# Shaping a minibinder against UPF0102 protein FD145_541

The target, from the Cyanobacteriota/Melainabacteria group: MGKESFQIGITGEIIAVEYLTQKGLSVIDRNFHSQQGEIDIIAKDGDIIVFVEVKYYSFRSYGSPLGSVRKSKRQSIIHAAQTFLYKKNLRQINCRFDVISIYRDSGGKTNIDYIKDAFYVN

The starting binder, 65 residues long: PPSGRPTIEELMDLLRAAAEELGLGDRYEEFRARVEAARARSPKDEDVRQAISDVLMDILIIAAQ

Predicted structure:
């Protein structure tokens, strides 16, 4: 990710963290990096460790399903999640992968779609 | 352990940093004024936080153009 793309990502994560914490989740880590992938936000929802991908859509983009994550990106996130759990010595912990989609609708309003269990380990 | 919700002060600091890093630092006073206008209309914590999120989204949209 280039410097400008990284800063856009960080800015959107501010919006996502505000939303997730307002919903009652506790943020544990941000921008976790492994050799083969990264995770935007890592949070807890009760006893569940939640790995969150944050996506931003250009205003009025109707070409992509909200919350979709390409297969190669899913694999990178899963690898990074496994690395996180190993480094934290967390075994047999309940986990899920969520997506936050941030977009501006046709009326100009900011919308957030939060998709729980957006994808699974395959 | 940083598990808590950001304070409004923390969100404004993050907003300033985001604007500066994305080349919009010279517009920070405009962004801050929008949040303060929202606070004047409703001092409720949730309403001020919503205004901050709306400004952050505008910063993202501008930066992505």
């Amino acid at each position: 990710m280039g410097k400008e793309s990284f800063q856009i990502g960080i800015t959107g994560e501010i919006i996502a963290v505000e939303y997730l914490t307002q919903k009652g989740l506790s943020v544990i880590d941000r921008n976790f990096h492994s050799q083969q992938g990264e995770i935007d936000i890592i949070a807890k929802d009760g006893d569940i460790i939640v790995f969150v991908e944050v996506k931003y859509y250009s205003f009025r983009s109707y070409g992509s399903p909200l919350g979709s994550v390409r297969k190669s990106k899913r694999q990178s996130i899963i690898h990074a999640a496994q690395t996180f759990l190993y480094k934290k010595n967390l075994r047999q912990i309940n986990c899920r992968f969520d997506v936050i989609s941030i977009y501006r609708d046709s009326g100009g309003k900011t919308n957030i779609d939060y998709i729980k269990d957006a994808f699974y380990v395959n | 352990p940083p598990s808590g919700r950001p304070t409004i002060e923390e969100l404004m600091d993050l907003l300033r940093a985001a604007a500066e890093e994305l080349g919009l630092g010279d517009r920070y006073e405009e962004f801050r004024a929008r949040v303060e206008a929202a606070r004047a209309r409703s001092p409720k914590d949730e309403d001020v936080r919503q205004a901050i999120s709306d400004v952050l989204m505008d910063i993202l949209i501008i930066a992505a153009q």

The site centered on a target helix running from Q7 to Q22, where hydrophobic I14, I15 and V17 lay near acidic E18. Target strands contributed S26, V27 and R30, along with Y56, I102 to R104, K109 and T110. The binder met this surface with its N-terminal loop and helices 1 and 3.

All structures and binding effects here were computed, not measured. Each trial made one or more swaps in the best design so far, and these were carried forward only where stated.

## The target helix and R104

Trial 1 made R5L+E21D+L56P. Binder R5 had formed a salt bridge with target E18 and touched T21 and Q22, while binder E21 met target Q7, and L56 covered target I14 and I15. The predicted effect on binding was strongly unfavorable. No reliable complex emerged. Proline probably disrupted helix 3, though removing the salt bridge may also have mattered.

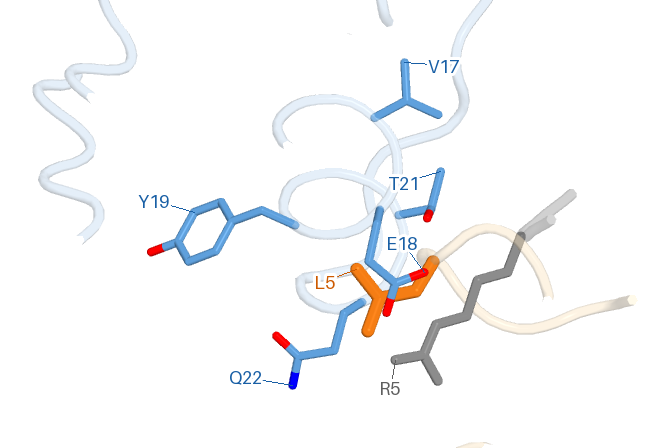
R5L overlaid on the earlier pose near target E18, T21 and Q22, with the old side chain gray, the new one orange and target residues blue. Dashes in these pictures mark polar contacts in a single prediction; the text goes by what most predictions agree on, which may be fewer bonds.

Trial 2 made L11V+L22I+D58T. The binder's leucines had rested on target E18 and Q7, respectively, and its aspartate had paired with target R104. Carrying these swaps, the binder was predicted to bind worse than the best design so far. The pose shifted, V11 met target I14, and neither I22 nor T58 held a steady contact. All three replacements were beta-branched, a shape helices tend to disfavor.

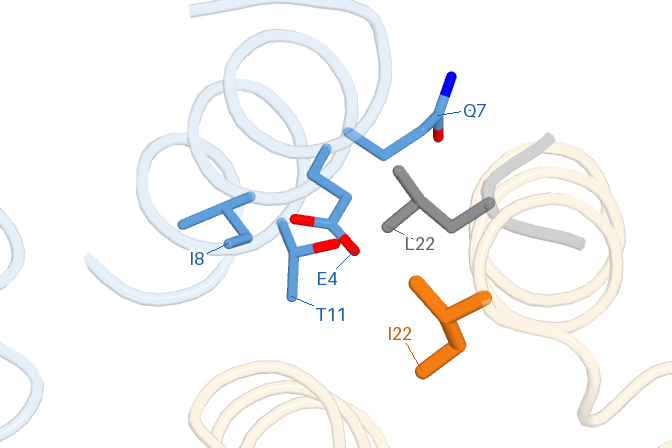
L22I beside target Q7, I8 and T11.

Trial 3 made R5G+L60T+I61W. Binder R5 had paired with target E18, L60 had touched target I8, T11 and Y56, and I61 had leaned on target R104. The computed verdict was unfavorable. Binder T60 hydrogen-bonded to target T11 and W61 reached target S58, but G5 only grazed target T21. The new contacts perhaps could not repay the lost salt bridge.

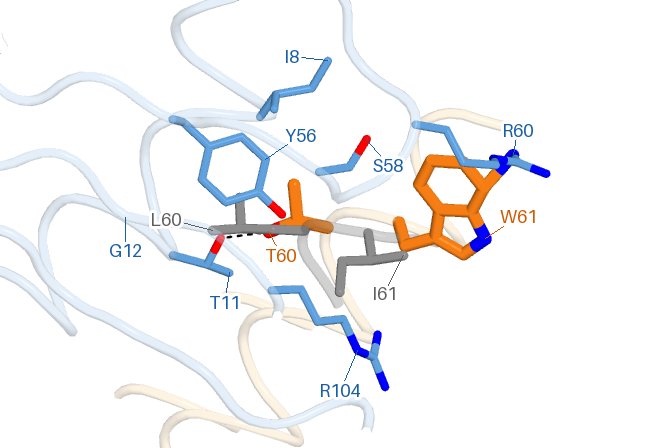
L60T+I61W among target I8, T11, Y56, S58 and R104.

Trial 4 made L11V+I61E, replacing side chains that had lain against target E18 and R104, respectively. The modelled effect on binding was unfavorable. Binder E61 gained a hydrogen bond to target Y56 and a salt bridge to R104, while the shorter V11 scarcely reached the target helix. This trial alone could not separate the two effects.

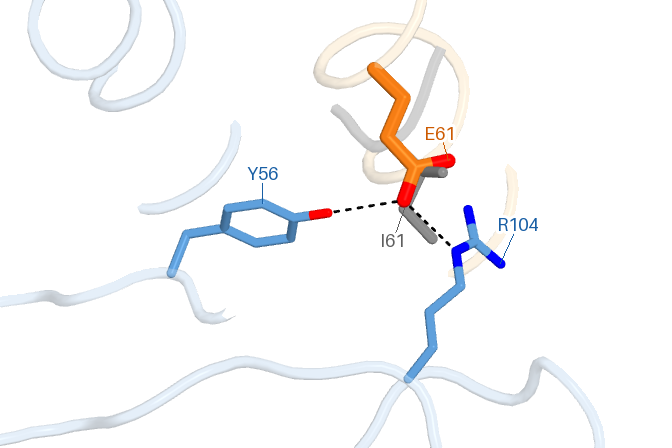
I61E with target Y56 and R104.

Trial 5 made D58Y alone, at the aspartate paired with target R104. With tyrosine there, the binder was expected to bind worse. Y58 found no lasting partner, and binder M57 also lost contact with target R104. The position probably needed a negative charge to hold that arginine in place.

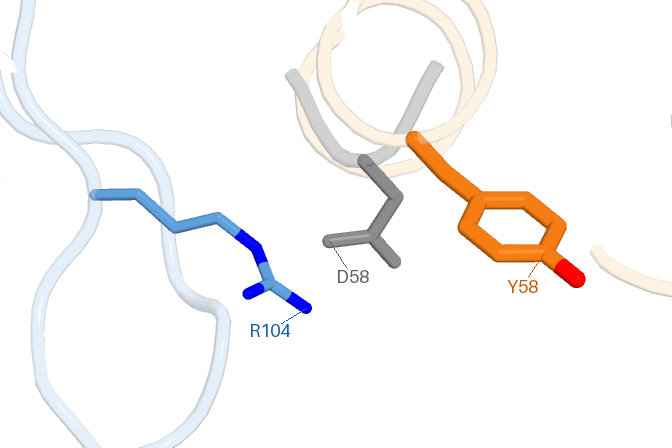
D58Y beside target R104.

## The binder's loop and the middle of the site

Trial 6 made P6Y+S53K. Binder P6 had rested on target V17, and S53 had just brushed target I15 and E18. The predicted verdict was favorable, and both swaps were kept. Y6 retained the V17 contact and hydrogen-bonded to target R30, while K53 lay against target I15 and made a backbone hydrogen bond to target T110. The longer side chains plausibly filled unused space, though neither was tested alone.

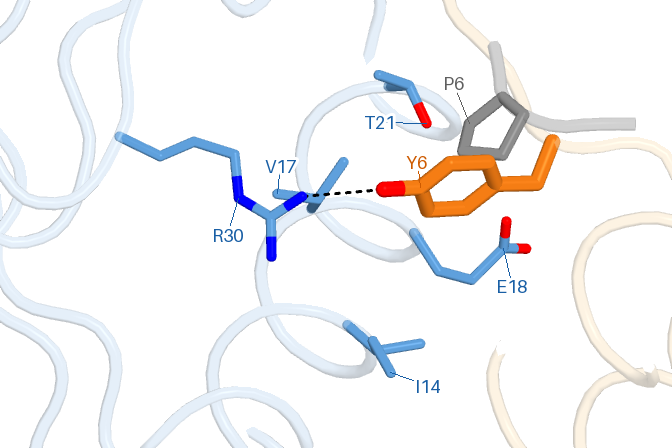
P6Y near target V17 and R30.

Trial 7 made G4N, at a loop glycine that had skimmed target T21. The computed effect on binding was neutral, so glycine stayed. N4 hydrogen-bonded to the backbone of target V27, but binder Q50 lost contact with target K109. An exposed hydrogen bond may gain little because it replaces one to water.

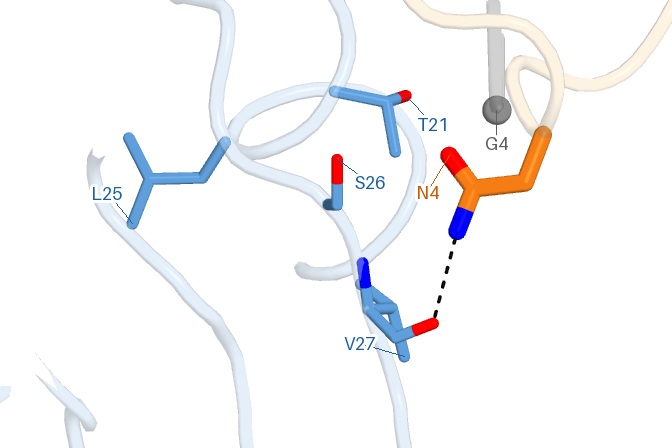
G4N near target T21, S26 and V27.

Trial 8 made R49I+L56N in helix 3. R49 had formed a salt bridge with target E18, and L56 had covered target T11, I14 and I15. This binder was predicted to bind far worse and could not be placed with confidence. Removing a charge pair and putting a polar amide against hydrophobic residues were both likely costs.

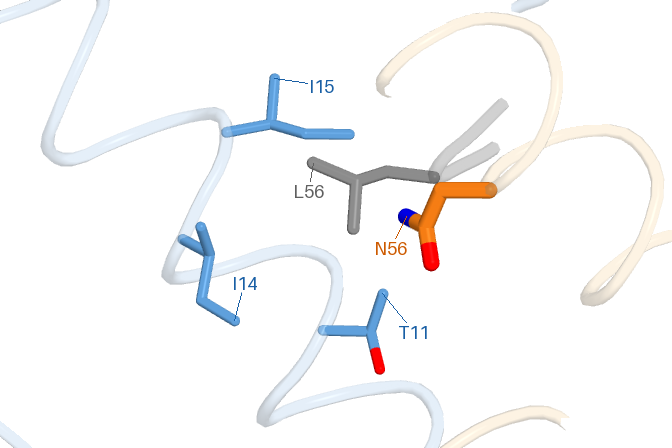
L56N with target T11, I14 and I15.

Trial 9 made G4R+A17R+E21L. Binder G4 had grazed target T21, A17 had no steady partner, and E21 had touched target I10. The modelled verdict was favorable, and all three were carried forward. Direct contacts explained little, since R4 and L21 touched the target only lightly and R17 made no lasting contact. Binder E46 no longer sat close to target E18, so reduced repulsion may have helped.

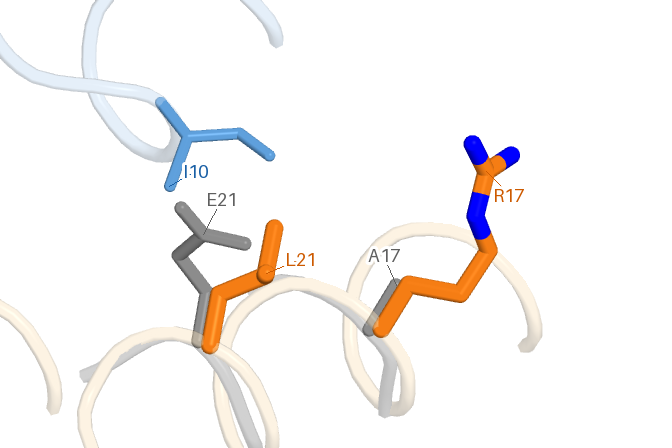
E21L+A17R with target I10.

Trial 10 made S3L+R49Y. Binder S3 had sat against target S26, and R49 had paired with target E18. The predicted effect was strongly unfavorable, with no dependable binding arrangement. As in trial 8, losing the charge of R49 was a plausible cause, but again another swap came with it.

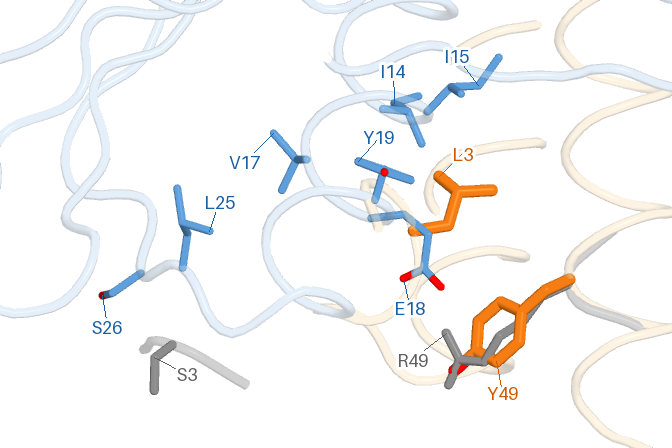
S3L+R49Y overlaid on the earlier pose near target E18 and S26.

Trial 11 made K53Y+D58W. Binder K53 had contacted target I15 and T110, and D58 had paired with target R104. With both swaps, the binder was expected to bind far worse. Y53 still touched those partners and added a hydrogen bond to target E18, but W58 had no steady contact and binder M57 left target R104. This echoed trial 5, suggesting that the missing aspartate was part of the cost.

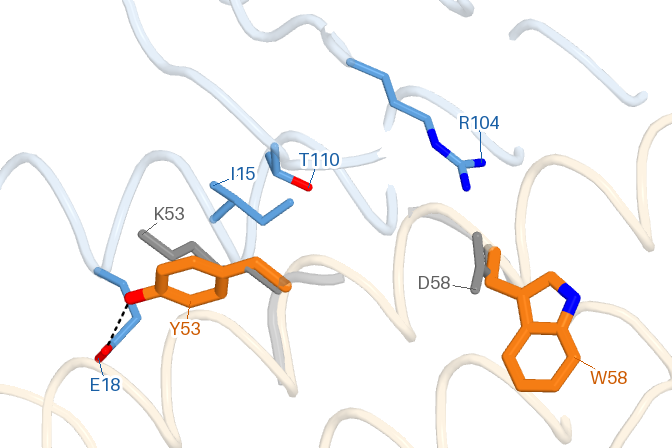
K53Y+D58W among target I15, E18, R104 and T110.

## The target strands and the adjoining helix

Trial 12 made P1N+L11Y+D54Q. Binder P1 had touched target I28, L11 had rested on target E18, and D54 had hydrogen-bonded to target R104 and T110. The computed verdict was strongly unfavorable, and the binder's placement was uncertain. Crowding by tyrosine or disruption of the aspartate's hydrogen bonds could have been responsible.

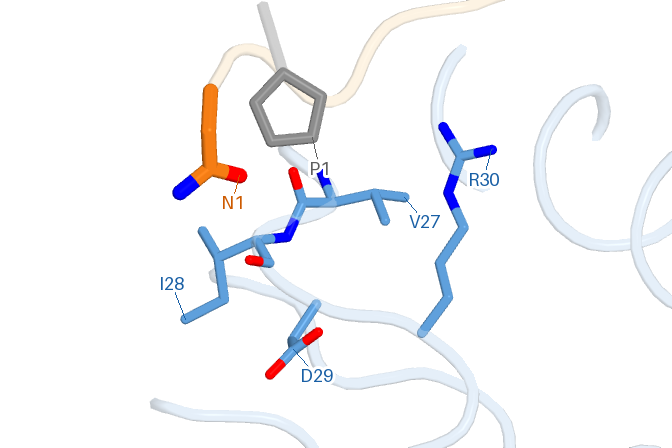
P1N overlaid on the earlier pose near target V27 to R30.

Trial 13 made I61E alone, at an isoleucine that by then only skimmed target Y56 and R104. The predicted effect on binding was favorable, and the swap was kept. E61 lay against target Y56, hydrogen-bonded to it and formed a salt bridge with R104. Glutamate apparently suited this pairing of a hydroxyl and a positive charge. In hindsight, L11V was the likelier liability in trial 4, although the surrounding design had since changed.

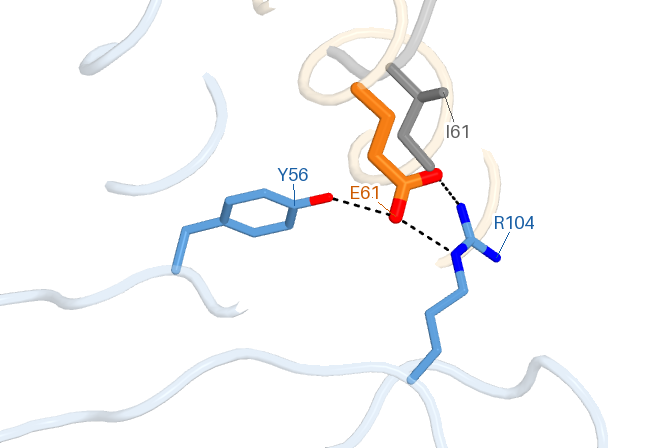
I61E beside target Y56 and R104.

Trial 14 made P1Q, where the binder's first residue had lightly touched target V27. The variant was predicted to bind like the best design so far and was not kept. Q1 only brushed target V27 and R30, suggesting that this chain end contributed little.

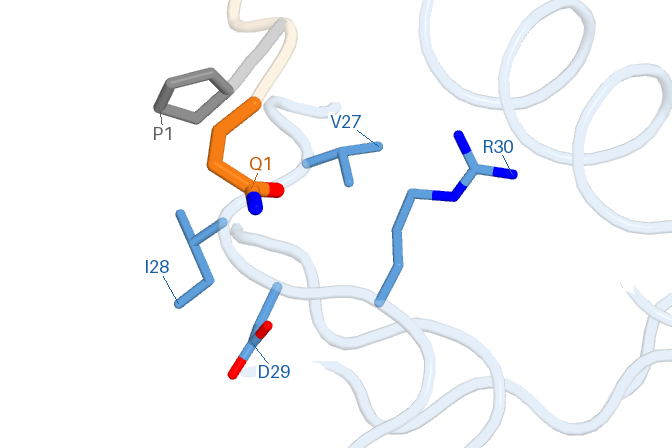
P1Q near target V27 and R30.

Trial 15 made P2V+R4E+L21T. Binder P2 had lain against target V27 with a hydrogen bond between their backbones, R4 had grazed target T21, and the L21 backbone had bonded to target Q7. The modelled verdict was strongly unfavorable. With no trustworthy complex to inspect, a looser loop, the charge reversal and a weakened helix 1 all remained possible causes.

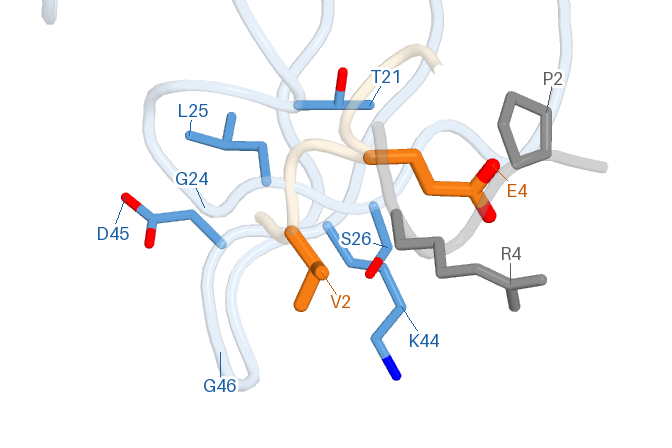
P2V+R4E overlaid on the earlier pose near target T21, S26 and D45.

Trial 16 made K53I, replacing the lysine that lay on target I15. The computed effect on binding was strongly unfavorable. I53 met target E18 instead, the pose shifted, and binder Q50 and D54 lost their hydrogen bonds to the backbone of target T110. Lysine's long, flexible side chain probably supported an alignment of helix 3 that branched isoleucine disturbed.

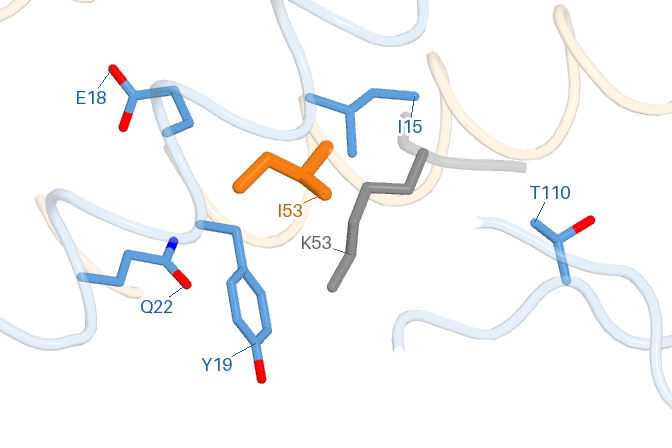
K53I among target I15, E18 and T110.

Trial 17 made P2W+Q50K+E61A. Binder P2 had engaged target V27, Q50 had contacted target K109 and T110, and E61 had linked target Y56 and R104. So altered, the binder was predicted to bind far worse, and no clear pose emerged. Alanine removed the carboxylate gained in trial 13, while K50 may have repelled target K109 and tryptophan may have crowded the loop.

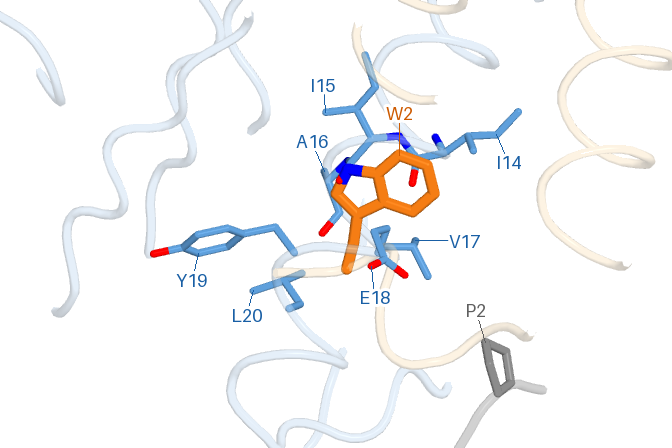
P2W overlaid on the earlier pose, with target I14 to L20.

Trial 18 made L21A+K44S+M57F. The backbone of binder L21 had bonded to target Q7, K44 had no steady partner, and M57 had nestled among target Y56, I102, Y103, R104 and T110. The predicted verdict was neutral, and nothing was carried forward. A21 touched target Q7, S44 stayed unengaged, and F57 kept methionine's partners while adding target I15. The pocket seemed to accept an aromatic ring.

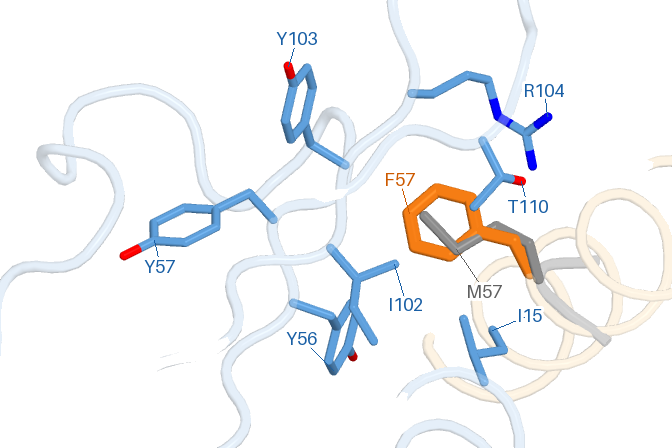
M57F among target I15, Y56, I102, R104 and T110.

Trial 19 made L56S+M57I+A63L. Binder L56 had covered target T11, I14 and I15, M57 had filled the pocket on the strands, and A63 had grazed target I8. The expected effect on binding was strongly unfavorable, and no convincing complex formed. All three trials replacing L56 ended this way, suggesting that its hydrophobic contact mattered, though it was never changed alone.

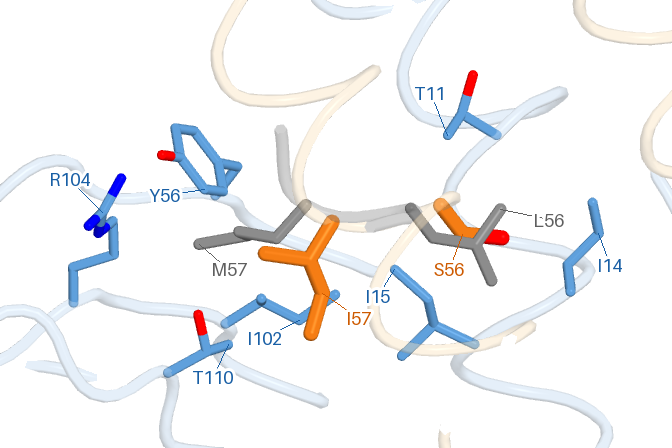
M57I+L56S near target I14, I15, Y56 and I102.

## The whole interface

The best design overall came from trial 13 and carried G4R+P6Y+A17R+E21L+S53K+I61E. It was predicted to bind far better than the start, with a confidently modelled interface.

Its sequence: PPSRRYTIEELMDLLRRAAELLGLGDRYEEFRARVEAARARSPKDEDVRQAIKDVLMDILEIAAQ

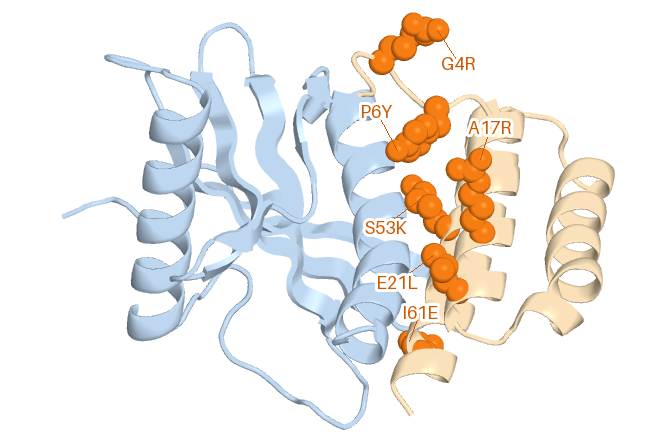
The final complex, with the target pale blue, the binder pale orange and side chains that differ from the start as orange spheres.

The predictions favored a hydrophobic center on helix 3, with leucine at binder position 56 over target I14 and I15, and methionine, or perhaps phenylalanine, at 57 against the strands. Complementary charges surrounded it: binder R5 and R49 paired with target E18, and binder D58 and E61 with target R104.

They also favored a long, flexible lysine at binder position 53, with Q50 and D54 hydrogen-bonding to target T110. Elsewhere on the binder, the preferred design kept leucine at 11, proline at 2 beside target V27, and tyrosine at 6 spanning target V17 and R30. Single swaps supported the choices at 53, 58 and 61, while the rest relied on combined swaps and contacts.

The predictions argued against proline or polar residues at binder position 56, isoleucine at 53, valine at 11, and uncharged replacements at 5, 49 or 58. Extra contacts elsewhere did not make up for losing those salt bridges.